# Mutating a minibinder against a bacterial nucleotidyl transferase domain protein

The target was a bacterial polymerase nucleotidyl transferase domain-containing protein.

Target sequence: MYRHHQKAIEAIAGKLGAREEVVGVIIGGSIAHGYASETSDVDIMIVLSDEAYQQAIKTGDLGYFETESTPYEGGYVDGKCVSVDYIRKVAESGSEPAKFAFKDAFAAYSKVDGLEELIRAASSYPLDKKEENIQKFYAQFETWKWYYYEG

Starting binder sequence: HFRGIVAMAYEMYFSFKDLLSQYAPEPVPELNRIGARLFGHIAEHGPDEIERDPELRKRFEELMDDLFDFIEERLNEMLAALQ

Backbone model:
Amino acid sequence: MYRHHQKAIEAIAGKLGAREEVVGVIIGGSIAHGYASETSDVDIMIVLSDEAYQQAIKTGDLGYFETESTPYEGGYVDGKCVSVDYIRKVAESGSEPAKFAFKDAFAAYSKVDGLEELIRAASSYPLDKKEENIQKFYAQFETWKWYYYEG
Amino acid sequence: HFRGIVAMAYEMYFSFKDLLSQYAPEPVPELNRIGARLFGHIAEHGPDEIERDPELRKRFEELMDDLFDFIEERLNEMLAALQ
């Protein structure tokens, strides 16, 4: 991980963590997966309290974008709001793209106990959904194959 | 556009590796070798040089074919085992 990404993560986690309704900040995307370049953006999930998350759903205010914490070339923070309950549902029955969003993701800030364990559970495939999740992966794989060979 | 293909390759490889680790626990050393060759090629040359140089691009395409073929064969095996 580049030093300017580390500094950006610290800045955004501190900025958002100061907000009362924010109970966690999760780092994802290319930084978490380990393939970020020097110009990669910072992908985050903003974990809101249950009440704030329900309000954000009602207003459609689920996105987050800024450049203040990322003063390097091409830098920006791109985020979406989630809740602890949302992450729990991904752990129980989430689709492959939703689960991969949590693969190697980590909490840069947390007010709640067990957030790291929940992130790991969200990236796990439940055994009682094995056939369904393999079929979903195959469907996504066919899309990747089409994009690469046809598209 | 080529950087989008590289990002897709990373996403596809690592998400499939994770799927196997959770649903098919036997070691799959061939997938690790495919990944090492593909991402080693990308790391050694960089996406811009691979896009511009016909020989590097041809090698990248061969390694991508290997990855797609392996994933497809393995998914078909996993689905057949669920019958």
């Amino acid at each position: 991980m580049y030093r300017h990404h580390q500094k950006a993560i610290e800045a955004i986690a501190g900025k958002l963590g100061a907000r009362e309704e924010v109970v966690g900040v999760i780092i994802g995307g290319s930084i978490a997966h380990g393939y970020a370049s020097e110009t990669s953006d910072v992908d985050i999930m903003i974990v809101l309290s249950d009440e704030a998350y329900q309000q954000a759903i009602k207003t459609g205010d689920l996105g987050y974008f800024e450049t203040e914490s990322t003063p390097y070339e091409g830098g920006y923070v791109d985020g979406k709001c989630v809740s602890v309950d949302y992450i729990r549902k991904v752990a129980e029955s989430g689709s492959e793209p939703a689960k991969f969003a949590f693969k190697d993701a980590f909490a840069a800030y947390s007010k709640v106990d067990g957030l790291e364990e929940l992130i790991r559970a969200a990236s796990s495939y439940p055994l009682d959904k094995k056939e369904e999740n393999i079929q979903k992966f195959y469907a996504q794989f066919e899309t990747w194959k089409w994009y690469y060979y046809e598209g | 556009h080529f950087r989008g293909i590289v990002a897709m390759a990373y996403e596809m490889y690592f998400s499939f590796k994770d799927l196997l680790s959770q649903y098919a626990p036997e070691p799959v050393p061939e997938l690790n070798r495919i990944g090492a060759r593909l991402f080693g090629h990308i790391a050694e040359h960089g996406p811009d040089e691979i896009e511009r140089d016909p020989e590097l691009r041809k090698r990248f395409e061969e390694l991508m074919d290997d990855l797609f073929d392996f994933i497809e064969e393995r998914l078909n095996e996993m689905l057949a085992a669920l019958q």

All structures were modeled, so every effect on binding is a prediction rather than a measurement.

## Design 1: L75W

Predicted affinity following L75W turned out lower than that of the starting binder, which remained the reference. Leu75, on binder helix 4, had nestled against target Phe137, Tyr138 and Phe141. Tryptophan may have been too bulky for this aromatic patch, but the variant could not be placed reliably.

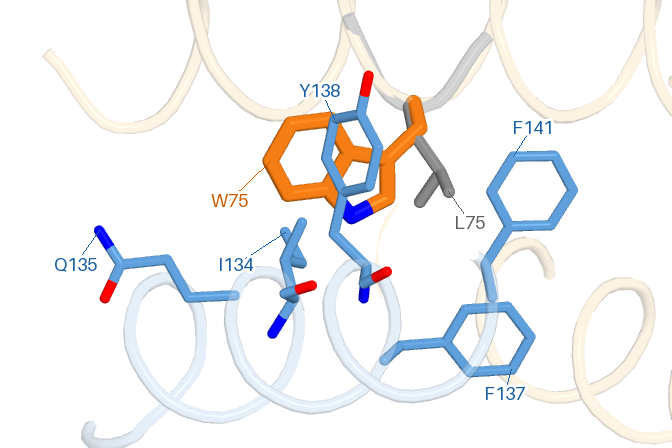
L75W overlaid on the earlier pose near target Phe137, Tyr138 and Phe141, with the old side chain gray, the new one orange and target residues blue. The close-ups each come from a single predicted structure, whose polar contacts are dashed; a bond that most other predictions lack is treated as absent in the text.

## Design 2: D65Y/L75R

In the presence of D65Y/L75R, modeled binding appeared diminished. The pair removed binder Asp65, which had hydrogen-bonded to target Tyr149, and replaced the nonpolar Leu75 with a charged residue. Either could have been costly, and the variant's pose was too uncertain to interpret.

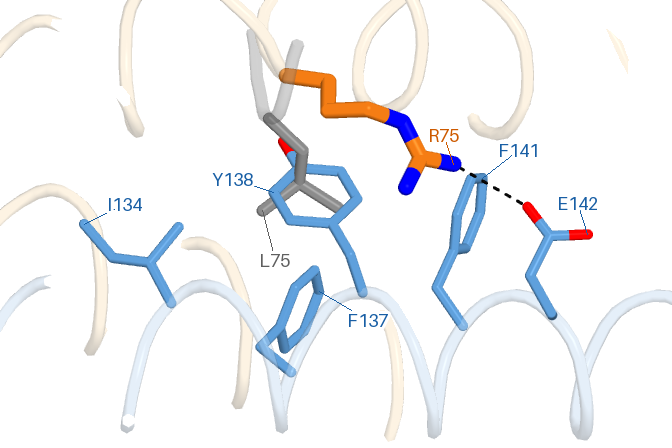
L75R beside target Phe137, Tyr138, Phe141 and Glu142.

## Design 3: E61R/L75V

The E61R/L75V variant showed essentially unchanged predicted binding and was not kept. Binder Arg61 rested on target Tyr148 and Tyr149, where glutamate had only grazed Tyr148. However, the shorter Val75 no longer reached target Phe141, and binder Asn76 and Leu79 lost target Tyr138. Gains and losses may have canceled.

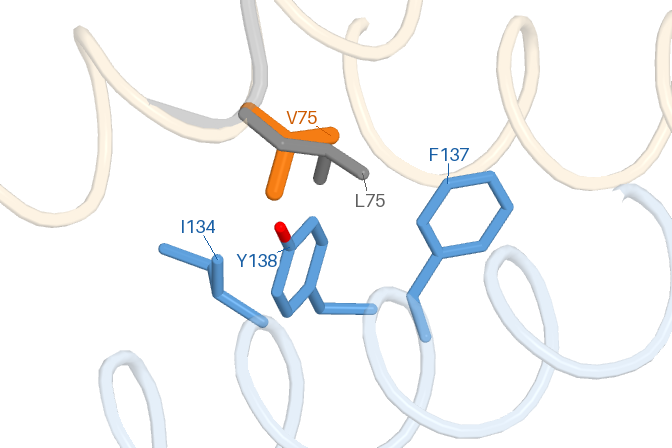
L75V near target Ile134, Phe137 and Tyr138, with the old binder overlaid on the new pose.

## Design 4: Y13K

With Y13K, the binder was predicted to grip the target far better, and this became the reference. Tyr13, on binder helix 1, had lacked a steady partner, whereas the positively charged lysine formed a salt bridge with target Asp78.

The pose also shifted. Binder Arg3 paired with target Asp61, binder Tyr10 moved from target Tyr35 to Gly63, and binder Phe14 moved from target Phe100 to Asp78. The new charge pair at position 13 plausibly anchored this arrangement.

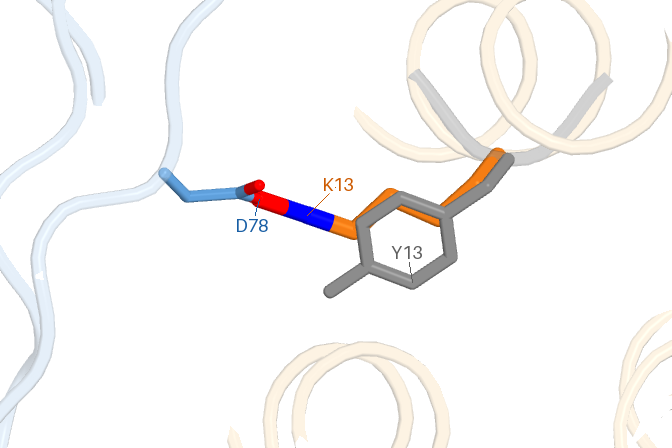
Y13K and target Asp78, with the old binder overlaid on the new pose.

## Design 5: Q22M/L75I

Computed affinity following Q22M/L75I turned out higher, and both mutations entered the reference. Binder Gln22 had touched target Phe100, while the flexible, nonpolar methionine also lay against Glu96, Pro97 and Pro126. Binder Ile75 kept target Phe137 and Tyr138 but gave up Phe141, and binder Arg3 lost its salt bridge. Broader packing by methionine may have outweighed such losses, although neither mutation was tested alone.

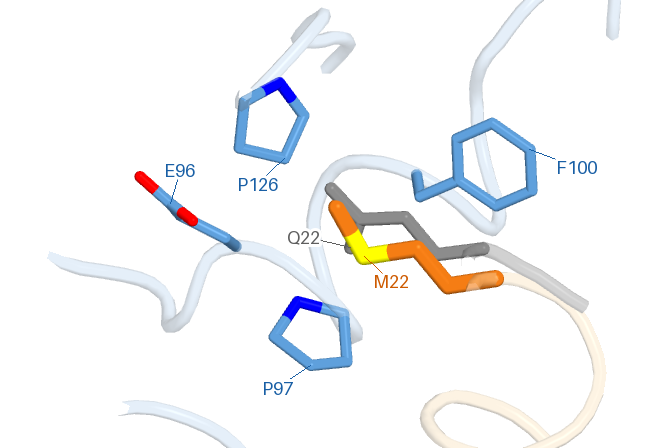
Q22M among target Glu96, Pro97, Phe100 and Pro126.

## Design 6: D18G/P47E

In the presence of D18G/P47E, predicted binding appeared greatly diminished. Binder Asp18 had leaned on target Pro97, but glycine merely brushed target Tyr125, and binder Lys17 lost its salt bridge to target Asp78. Position 47, on binder helix 3, made no lasting contact in either form. Glycine may have loosened helix 1, though an indirect effect of P47E remained possible.

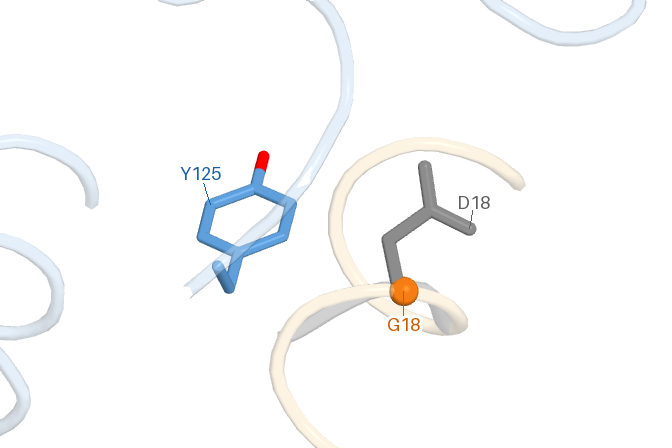
D18G near target Tyr125, with the old binder overlaid on the new pose.

## Design 7: R37E

The R37E variant showed about the same modeled binding, so the reference stood. Neither side chain at this site on binder helix 2 engaged the target steadily, which probably explains why reversing the charge mattered little.

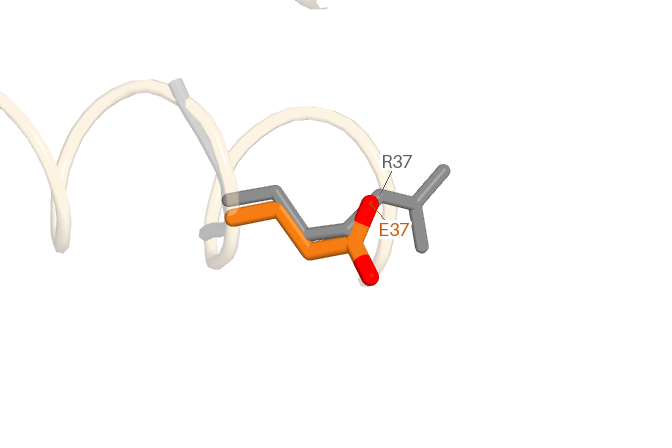
R37E, with no target residue close enough to draw.

## Design 8: Y10R/D53N

With Y10R/D53N, the binder was expected to grip the target less well. Binder Tyr10 had covered target Gly60, Leu62 and Gly63, whereas arginine retained only Gly63. The bridge from binder Lys17 to target Asp78 also disappeared, while binder loop position 53 had no steady contact before or after. A flat ring may suit this glycine-rich surface better than a flexible, charged chain.

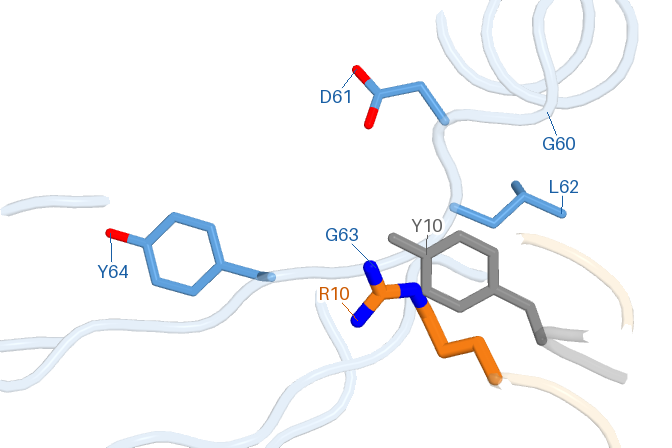
Y10R beside the target stretch from Gly60 to Tyr64.

## Design 9: Y10R/K13Y

Predicted affinity following Y10R/K13Y turned out far lower. Binder Arg10 again held only target Gly63, while the restored Tyr13 just skimmed target Tyr76 and Asp78. Losing the Lys13 salt bridge probably explains the steeper fall than in design 8, in agreement with design 4.

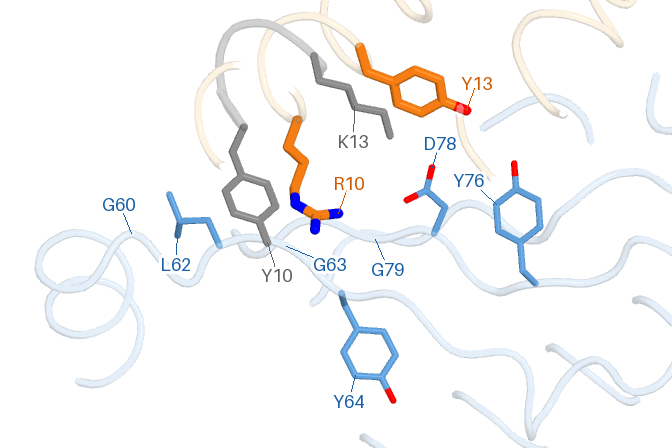
Y10R/K13Y near target Gly60, Leu62, Gly63, Tyr76 and Asp78.

## Design 10: Y23V/M64L

In the presence of Y23V/M64L, computed binding appeared largely unaffected, and the pair was not retained. Binder Val23 kept target Lys130 but lost tyrosine's contact with target Ile134 and its hydrogen bond to Asn133. Binder Leu64 met target Tyr148 as methionine had. A new contact between binder Met22 and target Asn133 may have compensated.

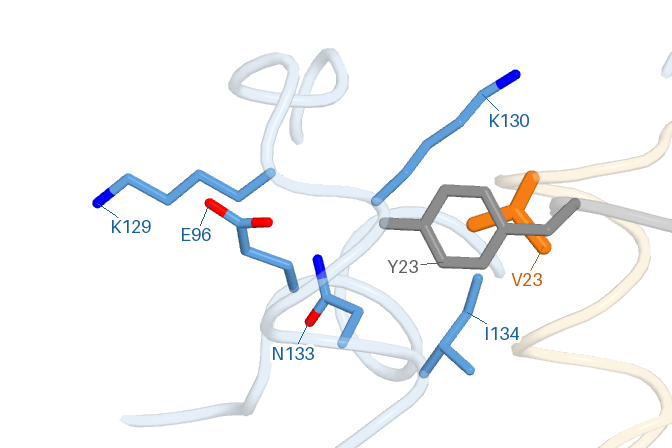
Y23V near target Lys130, Asn133 and Ile134.

## Design 11: K17Y/I71W

The K17Y/I71W variant showed much poorer predicted binding. Binder Lys17 had formed salt bridges with target Asp43 and Asp78. Tyrosine touched target Gly29 and hydrogen-bonded to Asp43, but offered no complementary charge. On binder helix 4, Trp71 kept target Phe141 but lost Phe137. Both the missing charge and the added bulk could have contributed.

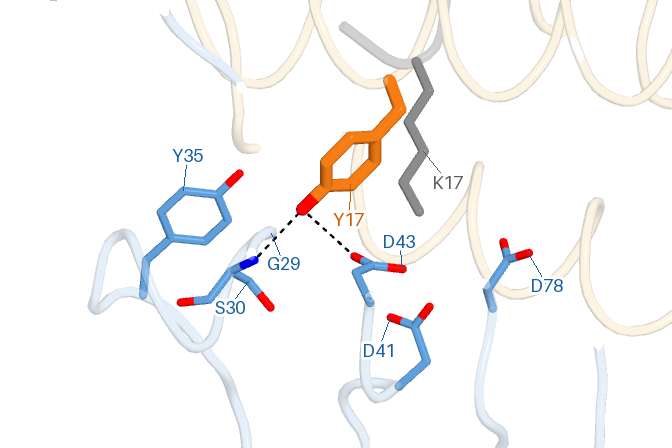
K17Y near target Gly29, Asp41, Asp43 and Asp78.

## Design 12: E72L/I75M

With E72L/I75M, the modeled grip on the target was about the same, leaving the reference unchanged. Replacing binder Glu72 preserved contact with target Phe141 but removed both a salt bridge to Lys145 and a likely repulsion from Glu142, perhaps an even trade. Binder Met75 kept target Phe137 and Tyr138 and also reached Ile134.

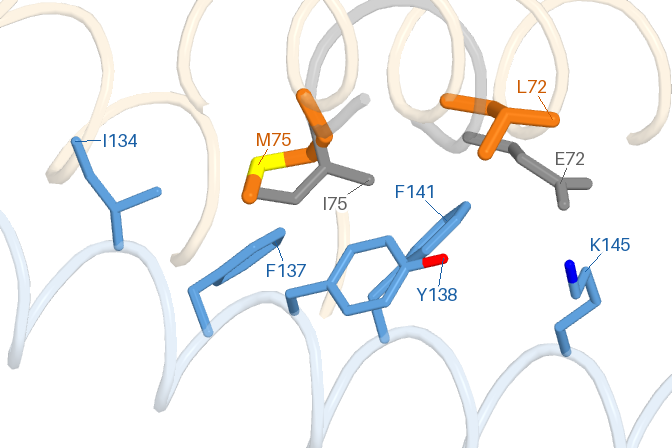
E72L/I75M beside target Ile134, Phe137, Tyr138, Phe141 and Lys145.

## Design 13: P25R/I34V

Predicted affinity following P25R/I34V turned out higher, making this the reference. Binder Arg25 lay against target Tyr35, which proline had scarcely reached, while binder position 34 had no steady partner either way. Further along helix 2, binder Phe39 and Ala43 gained contact with target Phe65. The helix may have seated better, but the mutations' separate contributions were unresolved.

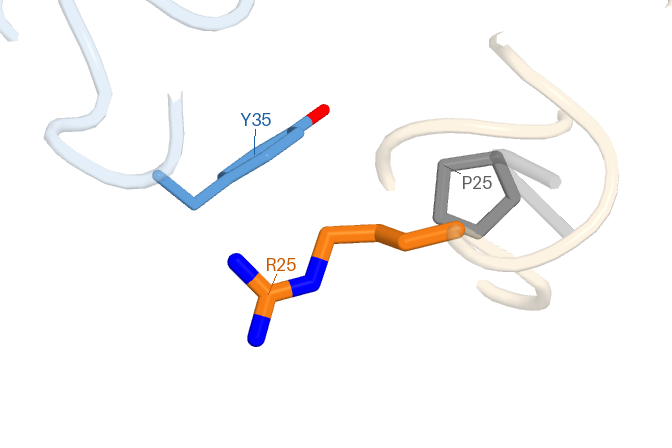
P25R beside target Tyr35.

## Design 14: N32R

In the presence of N32R, modeled binding appeared sharply diminished. Binder Asn32 had hydrogen-bonded to target Asp41 and, through its backbone, to target Tyr76. Arginine made no stable contact, and distant packing on target Ile134 and Tyr138 also suffered. This site apparently suited a short polar group better than a long positive one, despite the nearby aspartate.

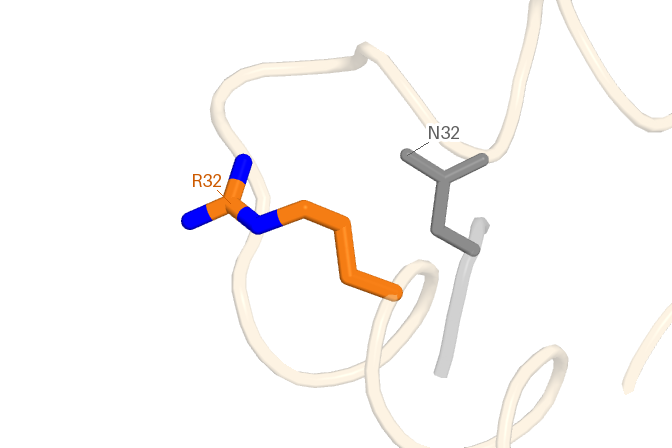
N32R, with the old binder overlaid on the new pose and no target residue close enough to draw.

## Design 15: F68M/I71F

The F68M/I71F variant showed far poorer computed binding. Binder Phe68 had sat among target Phe141, Trp144, Lys145, Tyr148 and Tyr149, and methionine failed to retain Trp144. Binder Phe71 lost target Phe137, as Trp71 had, hinting that aromatic rings fit poorly there, although neither was tested alone. Binder Asn32 also lost its hydrogen bond to target Asp41.

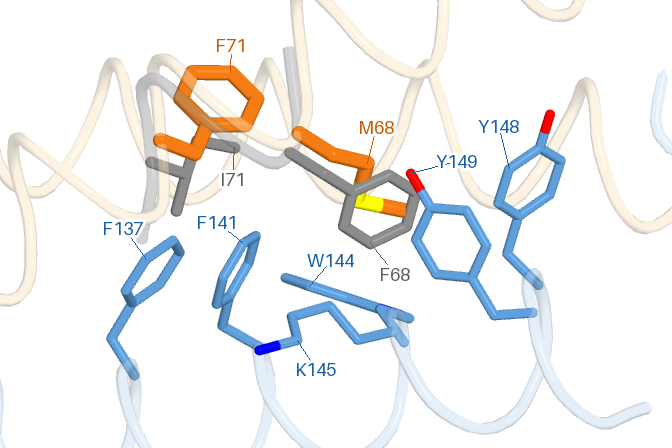
F68M/I71F against target Phe137, Phe141, Trp144 and Tyr148.

## Design 16: F16I

With F16I, the binder was predicted to grip the target less well. Both side chains at this helix 1 position touched target Phe137, and contacts were even gained elsewhere, so the contacts did not explain the decline.

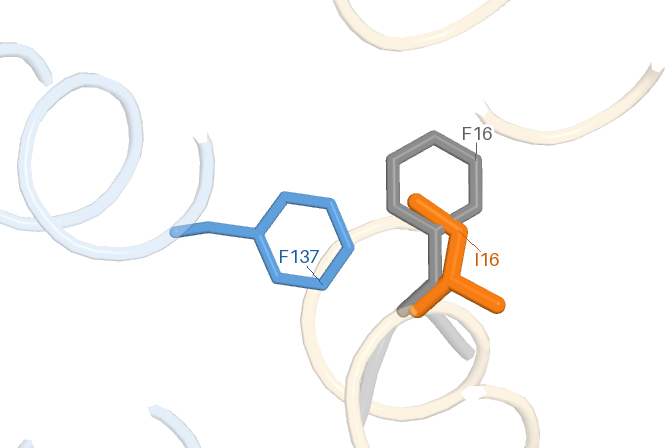
F16I beside target Phe137.

## The final design: Y13K/Q22M/P25R/I34V/L75I

Design 13 was the best overall, with far better predicted binding than the starting binder.

Final binder sequence: HFRGIVAMAYEMKFSFKDLLSMYAREPVPELNRVGARLFGHIAEHGPDEIERDPELRKRFEELMDDLFDFIEERINEMLAALQ

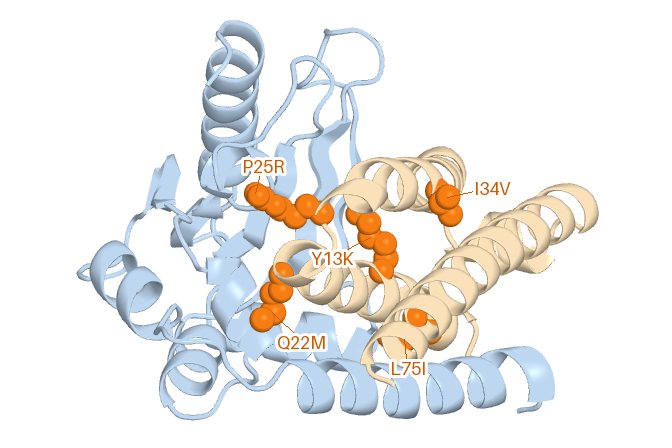
The final complex, with the target pale blue, the binder pale orange and side chains that differ from the start as orange spheres.

## What this target wants from a binder

The predictions favored lysines at binder positions 13 and 17, facing target Asp78, Asp41 and Asp43, with the clearest evidence for Lys13. They also favored a short hydrogen-bonding asparagine at binder position 32. Binder Met22 and Arg25 each added packing, but appeared only within paired mutations.

Against the target's aromatic helix face, from Phe137 to Tyr149, the models favored binder phenylalanines at 16 and 68, isoleucine at 71 and a medium-sized aliphatic residue at 75. They disfavored binder Tyr13, Ile16, Arg32 and Trp75. Less certainly, because these came in pairs, they also argued against binder Arg10, Tyr17, Gly18, Met68, Arg75 and aromatic rings at 71.